The starting design is a 75-residue minibinder, two helices joined by a loop, that sits against a DUF3304 domain-containing protein from Oxalobacteraceae. Both helices touch the target's leucine-rich N-terminal helix as well as a neighbouring surface of strands and loops.

Target sequence: MKNNHMKSLSLRWLLSTLIAVLSSGCAGAGSNRLVAEGNIGTTVSAVSHYGKGIGIGDFYINGQWGGVLYDGWGGGGATVCCVSLPRTTNAPTMVTVKWETYRTAVAEERWHEATIPVHFSVPPGDGDGLKVHFLPGHRVEIWYARIGLWDPEYPGPPYPRPPAPDYVPLPDEKPEPVKGK

Starting binder sequence: SKADKEEAELDRMTHEFILAPARALKSMANSPGLSSSQKALKASLTIAHLEKRLDEIEEFEEKVEKQKEKEAAAQ

Predicted complex (target, then binder):
Amino acid sequence: MKNNHMKSLSLRWLLSTLIAVLSSGCAGAGSNRLVAEGNIGTTVSAVSHYGKGIGIGDFYINGQWGGVLYDGWGGGGATVCCVSLPRTTNAPTMVTVKWETYRTAVAEERWHEATIPVHFSVPPGDGDGLKVHFLPGHRVEIWYARIGLWDPEYPGPPYPRPPAPDYVPLPDEKPEPVKGK
Amino acid sequence: SKADKEEAELDRMTHEFILAPARALKSMANSPGLSSSQKALKASLTIAHLEKRLDEIEEFEEKVEKQKEKEAAAQ
């Protein structure tokens, strides 16, 4: 008898139950709004460089929901509309990013916040949206570019960007807590 | 042994997946300010992520079983 098949069947049943619960909570879709004169509305998407075992539950840009990321090194989130940015670039465009990390092996969630400049590789209006990069050490960078993340000419952090070889993960960045300590 | 290490990784992946539904439901409960379309998108992303994780667990489960059979035959 293969014990691992019993685990997979139980997990499949668990997932089916969750799908039913989440689906029952959804209502019809609404339209997003573009923002007022003097600003642009731009899309946002994100990638995580935290690594395996660390997920991002929700994140916000200037209080506006930016989506979710569940994987460390692998997945990106969906594109979400829209974040408002000033059309002018005569001063740094600062945004406040708030995001939740969780360790997938335990029920532990932590919130982080940073106010950082947007890195414009092209003027506002000329790019293909904001790309948020969540980095080890609970750091964040935001890039506004015309070319995509996978292009060798992408001006922002390469993805995935492994931590420096001597980087020591913070305690809440480790996928599993140290047993007995 | 190699099978023991792979079994431990499978147990870790399984543990993470068991916690995922509770985390997903808590996240939905803690997001009352989202529009209906944002809630639908969040639910869709959650389901897609969990389906991907379960497929990975199922594939790894088969790998562990093959490794166990290989090591049992070598004894």

All structures and outcomes here come from computation, and none is measured. Each design makes one substitution in the template, meaning the best design so far, and is compared with it.

## Design 1: position 10

Changing leucine 10 to lysine is predicted to diminish binding sharply. Leu10, in the first helix, only grazes target Asn4, yet the variant has no reliable placement. The new positive charge may be unwelcome near target Lys7.

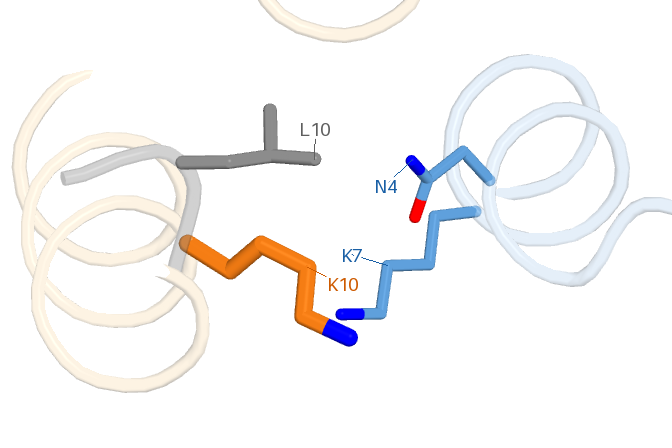
Leucine 10 (gray) to lysine (orange), overlaid on the template's pose, with target Asn4 and Lys7 in blue. In every panel, a dashed line is a polar contact in that particular model; the description keeps to bonds found in a majority of the models.

## Design 2: position 7

With glutamate 7 changed to arginine, predicted binding is far weaker. The first-helix Glu7 forms a salt bridge with target Lys7. Reversing its charge plausibly turns attraction into repulsion, and the binder's position becomes uncertain.

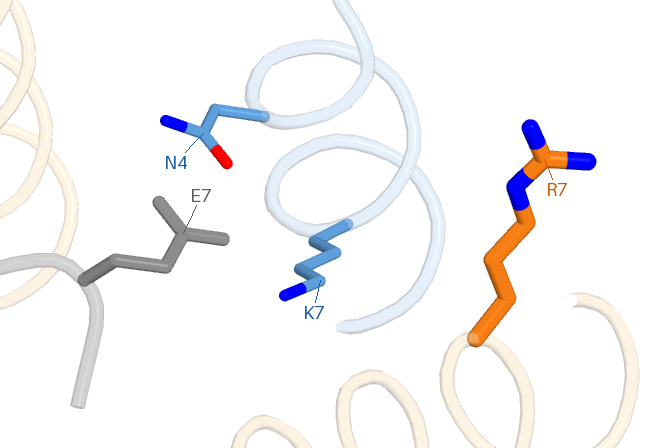
Glutamate 7 to arginine, overlaid on the template, near target Asn4 and Lys7.

## Design 3: position 38

The glutamine 38 to isoleucine design is predicted to bind much more weakly. Gln38, in the second helix, rests against target Trp65. No dependable complex emerges with isoleucine, whose branched shape may fit the ring poorly despite being more hydrophobic.

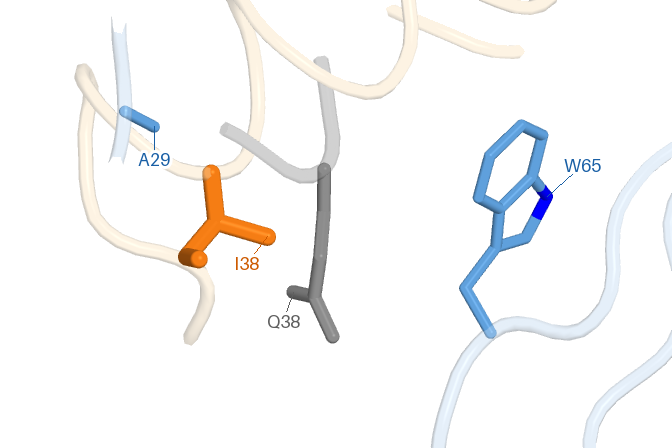
Glutamine 38 to isoleucine, with target Ala29 and Trp65.

## Design 4: position 46

Threonine 46 to glutamine greatly weakens predicted binding. From the second helix, Thr46 both touches and hydrogen-bonds to target Tyr70. Glutamine can also form hydrogen bonds but may be too long here; its contacts cannot be assigned reliably.

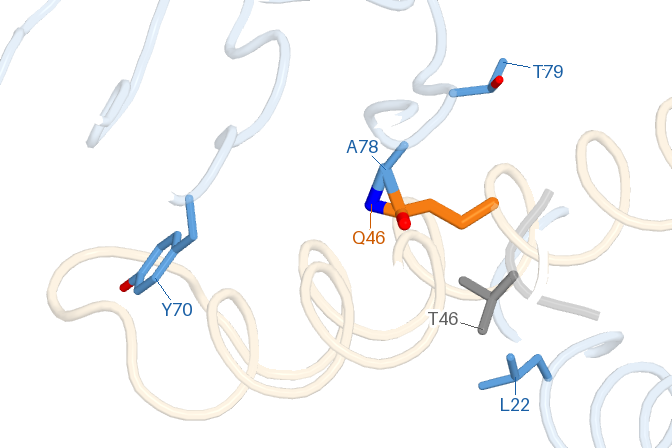
Threonine 46 to glutamine, among target Leu22, Tyr70 and Ala78.

## Design 5: position 26

Predicted binding is much weaker after changing lysine 26 to asparagine. Lys26, late in the first helix, makes a salt bridge with target Glu109. A short, neutral amide cannot reproduce it, which may explain why the binder finds no clear seat.

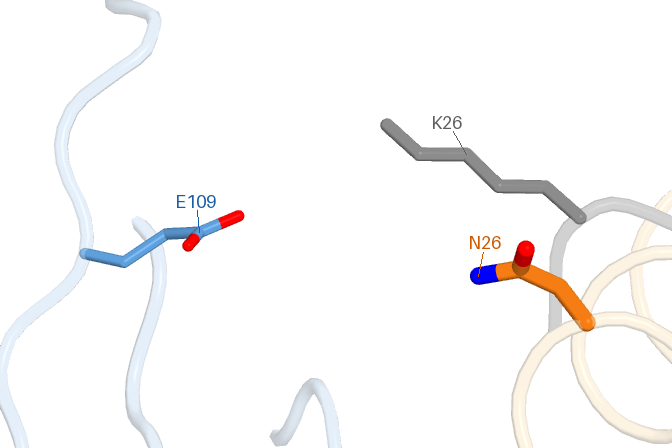
Lysine 26 to asparagine, beside target Glu109.

## Design 6: position 12

Arginine 12 to lysine is predicted to diminish binding greatly. The first-helix Arg12 lies near target Lys52, a like charge, and lysine keeps that charge. The contacts do not explain why such a mild change leaves the complex so uncertain.

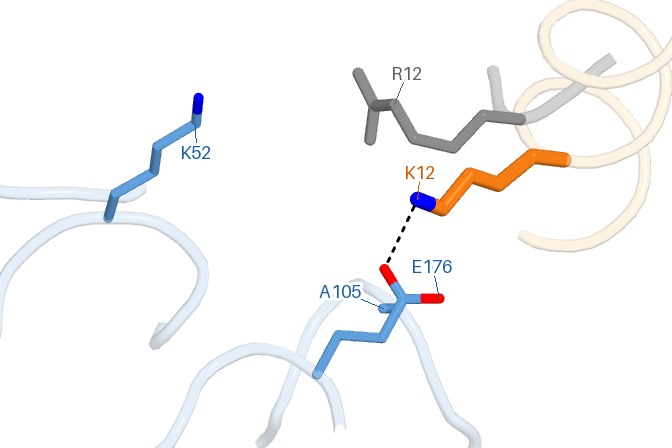
Arginine 12 to lysine, with target Lys52, Ala105 and Glu176.

## Design 7: position 23

With arginine 23 changed to lysine, the binder is predicted to bind far more weakly. Arg23 reaches from the first helix to lie against target Tyr102 and hydrogen-bond to the backbone of target Val106. The variant cannot be placed convincingly, suggesting that positive charge alone is insufficient.

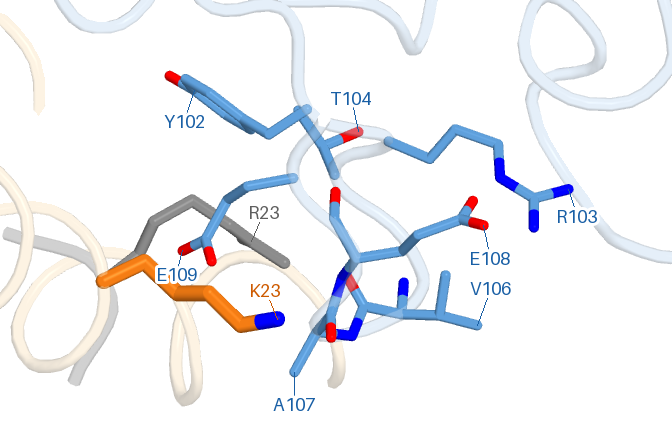
Arginine 23 to lysine, overlaid on the template, near target Tyr102, Val106 and Glu109.

## Design 8: position 61

Glutamate 61 to tyrosine makes predicted binding much weaker. Glu61, in the second helix, touches target Asn4 and hydrogen-bonds to target Ser8 and the His5 backbone. A bulky ring probably cannot copy this compact polar network, though the variant's own arrangement is unclear.

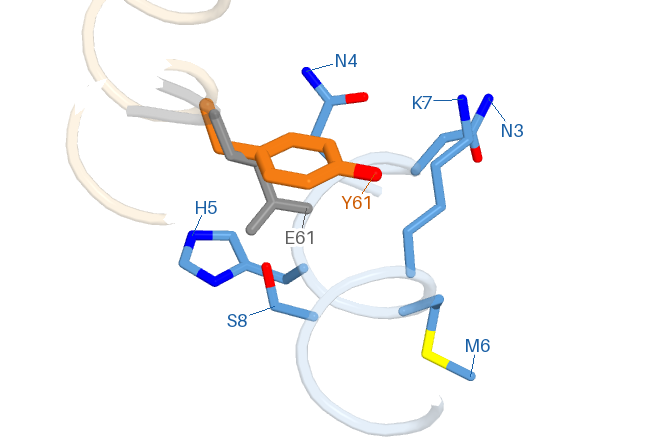
Glutamate 61 to tyrosine, overlaid on the template, near target Asn4, His5 and Ser8.

## Design 9: position 23

Changing arginine 23 to isoleucine is predicted to diminish binding severely. Isoleucine's side chain cannot hydrogen-bond to target Val106, and no trustworthy placement results. Together with the lysine variant, this suggests that the site by target Tyr102 favors arginine's long reach and flat, hydrogen-bonding tip.

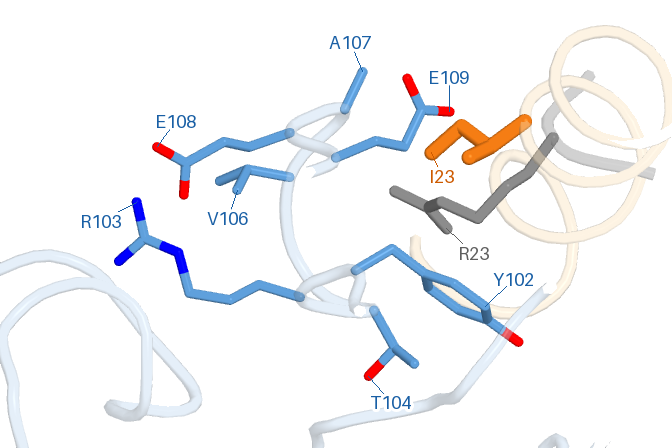
Arginine 23 to isoleucine, overlaid on the template, near target Tyr102, Val106 and Glu109.

## Design 10: position 49

The histidine 49 to methionine design is predicted to bind more weakly. Both residues touch target Tyr70 from the second helix. Binder Arg23 gains salt bridges with target Glu100 and Glu109, while binder Leu25 loses contact with target Val21. Extra salt bridges thus guarantee nothing, and a flexible chain may suit Tyr70 less well than a ring.

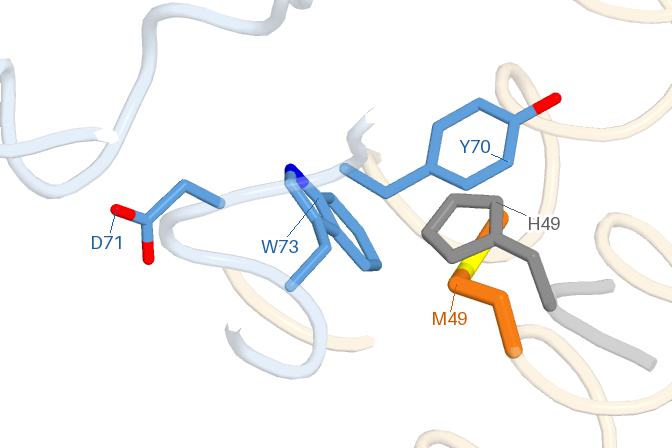
Histidine 49 to methionine, with target Tyr70, Asp71 and Trp73.

## Design 11: position 64

Valine 64 to serine leaves predicted binding far weaker. Val64, late in the second helix, only brushes target Asn4, too little to explain why the variant has no settled position. Losing a nonpolar side chain might disturb the binder's own packing.

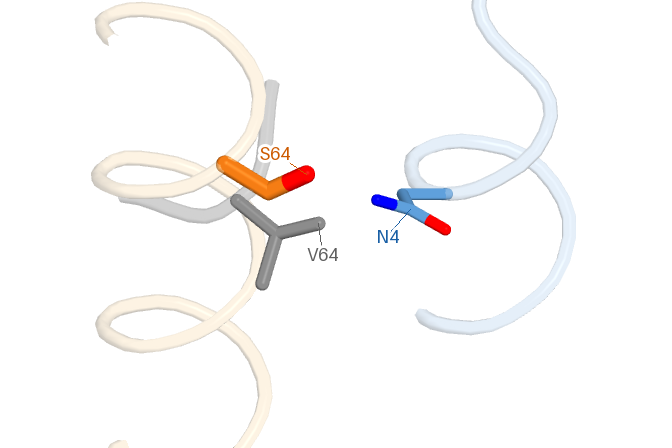
Valine 64 to serine, overlaid on the template, beside target Asn4.

## Design 12: position 49

Histidine 49 to tyrosine is predicted to boost binding, and this design becomes the template. Tyrosine keeps the contact with target Tyr70, and the comparison with histidine and methionine suggests that a larger aromatic face suits it.

The binder also shifts, so the benefit may not be purely local. Its Ile18, Leu19 and Pro21 gain contacts with target Leu11, Ala107 and Leu15, respectively. Meanwhile its Asp11 loses a salt bridge with target Lys7, and its Thr14 and Pro21 part from target Leu11 and Leu18.

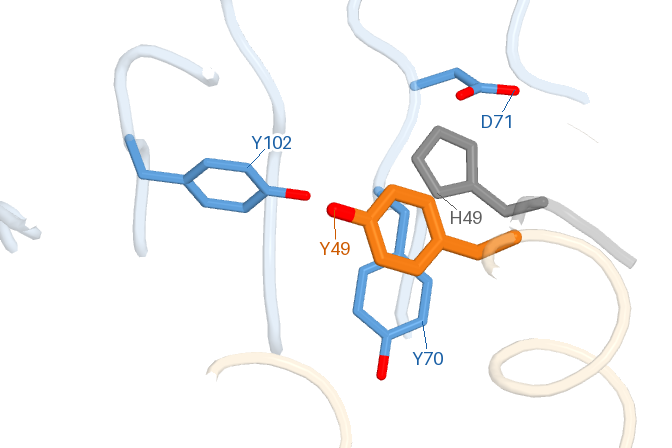
Histidine 49 to tyrosine, with target Tyr70, Asp71 and Tyr102.

## Design 13: position 54

Leucine 54 to valine leaves predicted binding essentially unchanged, so the template keeps leucine. In the second helix, Leu54 lies against target Arg12, whereas valine touches both Arg12 and Leu15. Changes elsewhere may cancel out: for example, binder Asp11 regains its salt bridge with target Lys7, while binder Ile18 loses target Leu11.

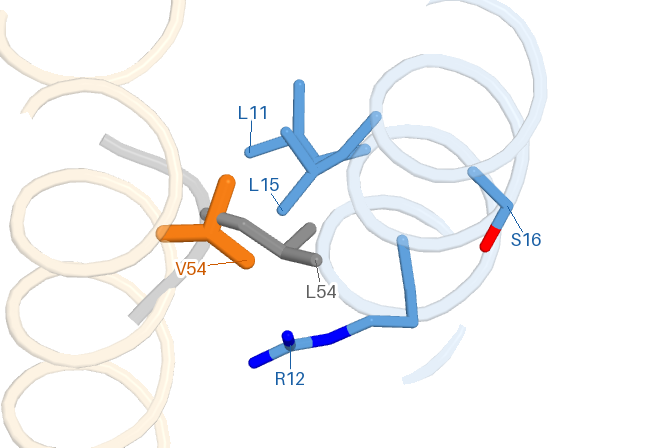
Leucine 54 to valine, among target Leu11, Arg12 and Leu15.

## Design 14: position 46

On the template carrying Tyr49, threonine 46 to glutamine is predicted to diminish binding heavily. Thr46 still touches and hydrogen-bonds to target Tyr70 in this template, and glutamine again leaves the complex ill-defined. The same result in two backgrounds supports a preference for threonine's compact geometry.

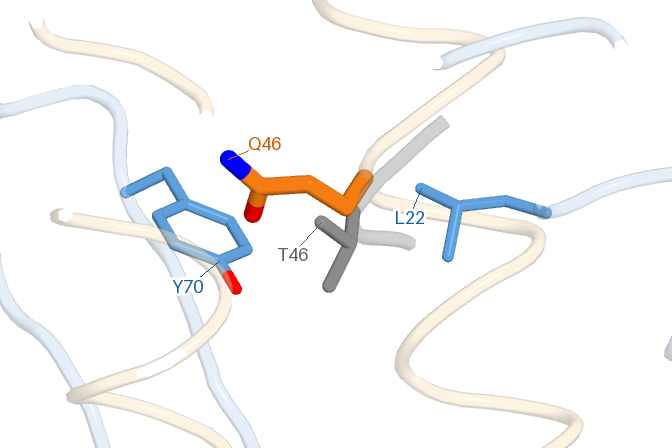
Threonine 46 to glutamine, overlaid on the template, near target Leu22 and Tyr70.

## Design 15: position 50

Predicted binding is far weaker when leucine 50 changes to glycine. Leu50, in the second helix, nestles against target Leu15, Leu18 and Ile19. Glycine removes that hydrophobic side chain and tends to loosen helices; either effect could account for the lack of a credible placement.

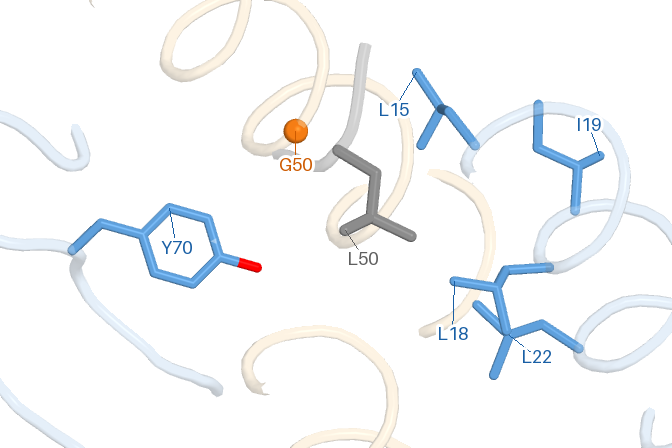
Leucine 50 to glycine, among target Leu15, Leu18 and Ile19.

## Design 16: position 26

The lysine 26 to methionine design is predicted to bind much more weakly. Methionine approaches lysine's length but cannot form its salt bridge with target Glu109, and the binder's position is again doubtful. Since asparagine fares similarly, charge is the likely missing ingredient.

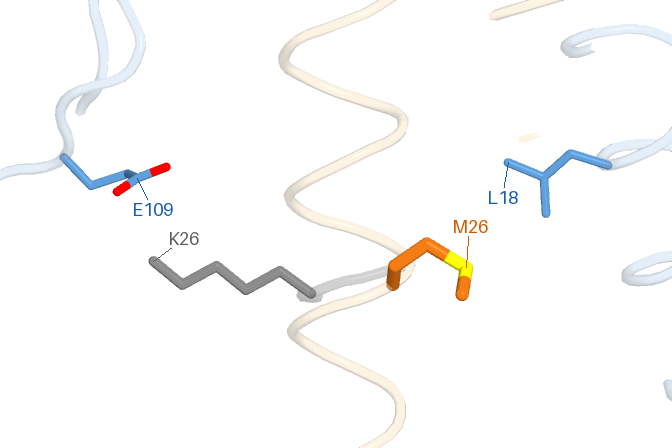
Lysine 26 to methionine, overlaid on the template, near target Leu18 and Glu109.

## Design 17: position 21

With proline 21 changed to valine, the binder is predicted to bind more tightly, and the substitution is kept. Pro21 touches target Leu15, whereas valine meets target Leu14 and Leu18. Valine supplies the backbone NH that proline lacks, so it may steady the first helix while offering these leucines a nonpolar partner.

The binder shifts again. Its Asp11 recovers the salt bridge with target Lys7, and its Thr14 and Met28 meet target Leu11 and Leu22. In exchange, its His15 and Leu19 leave target Ala105 and Ala107, and its Arg23 loses a hydrogen bond to the target's Thr104 backbone.

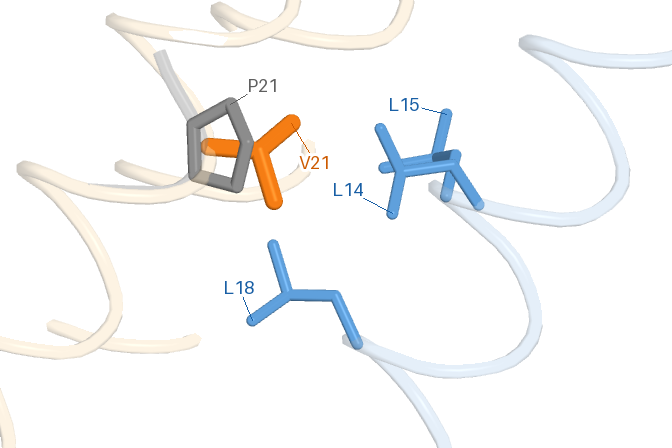
Proline 21 to valine, with target Leu14, Leu15 and Leu18.

## What the target favors

Design 17, carrying Tyr49 and Val21, is the best of the series. Its interface is modelled with confidence, and it is predicted to bind far more tightly than the starting design.

Final binder sequence: SKADKEEAELDRMTHEFILAVARALKSMANSPGLSSSQKALKASLTIAYLEKRLDEIEEFEEKVEKQKEKEAAAQ

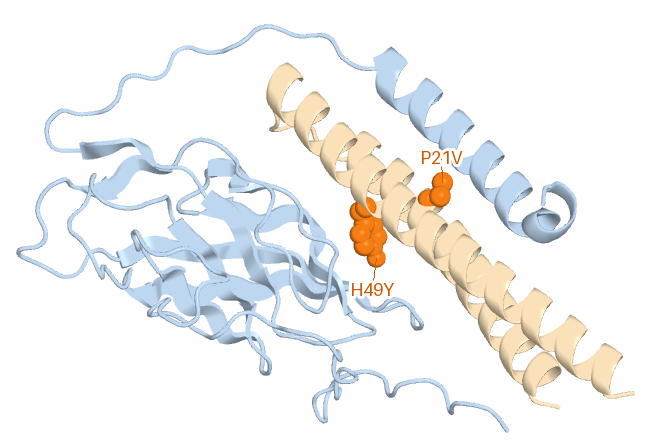
The final complex, with the target pale blue, the binder pale orange, and binder Val21 and Tyr49 side chains as orange spheres.

The predictions favor a hydrophobic face along the target's N-terminal helix, from Leu11 to Leu22. Binder Phe17, Val21, Leu25, Met28, Ile47, Leu50 and Leu54 supply much of it, with valine preferred over proline at 21 and tolerated at 54. Acidic binder residues line its edge: Asp11 pairs with target Lys7, Asp55 and Glu58 with target Arg12, and Glu61 hydrogen-bonds to target Ser8.

Against the strands and loops, they favor an aromatic ring at binder position 49 and a small hydrogen-bonding threonine at 46, both beside target Tyr70. They also favor glutamine at 38 against target Trp65, arginine at 23 by target Tyr102 and Glu109, and lysine at 26, although its salt bridge is absent from the final model.

The predictions argue against adding positive charge near target Lys7, stripping the side chain from binder Leu50, or replacing fitted polar groups with nonpolar or bulkier ones. Even conservative or peripheral substitutions, as at binder positions 12 and 64, can carry a large predicted cost.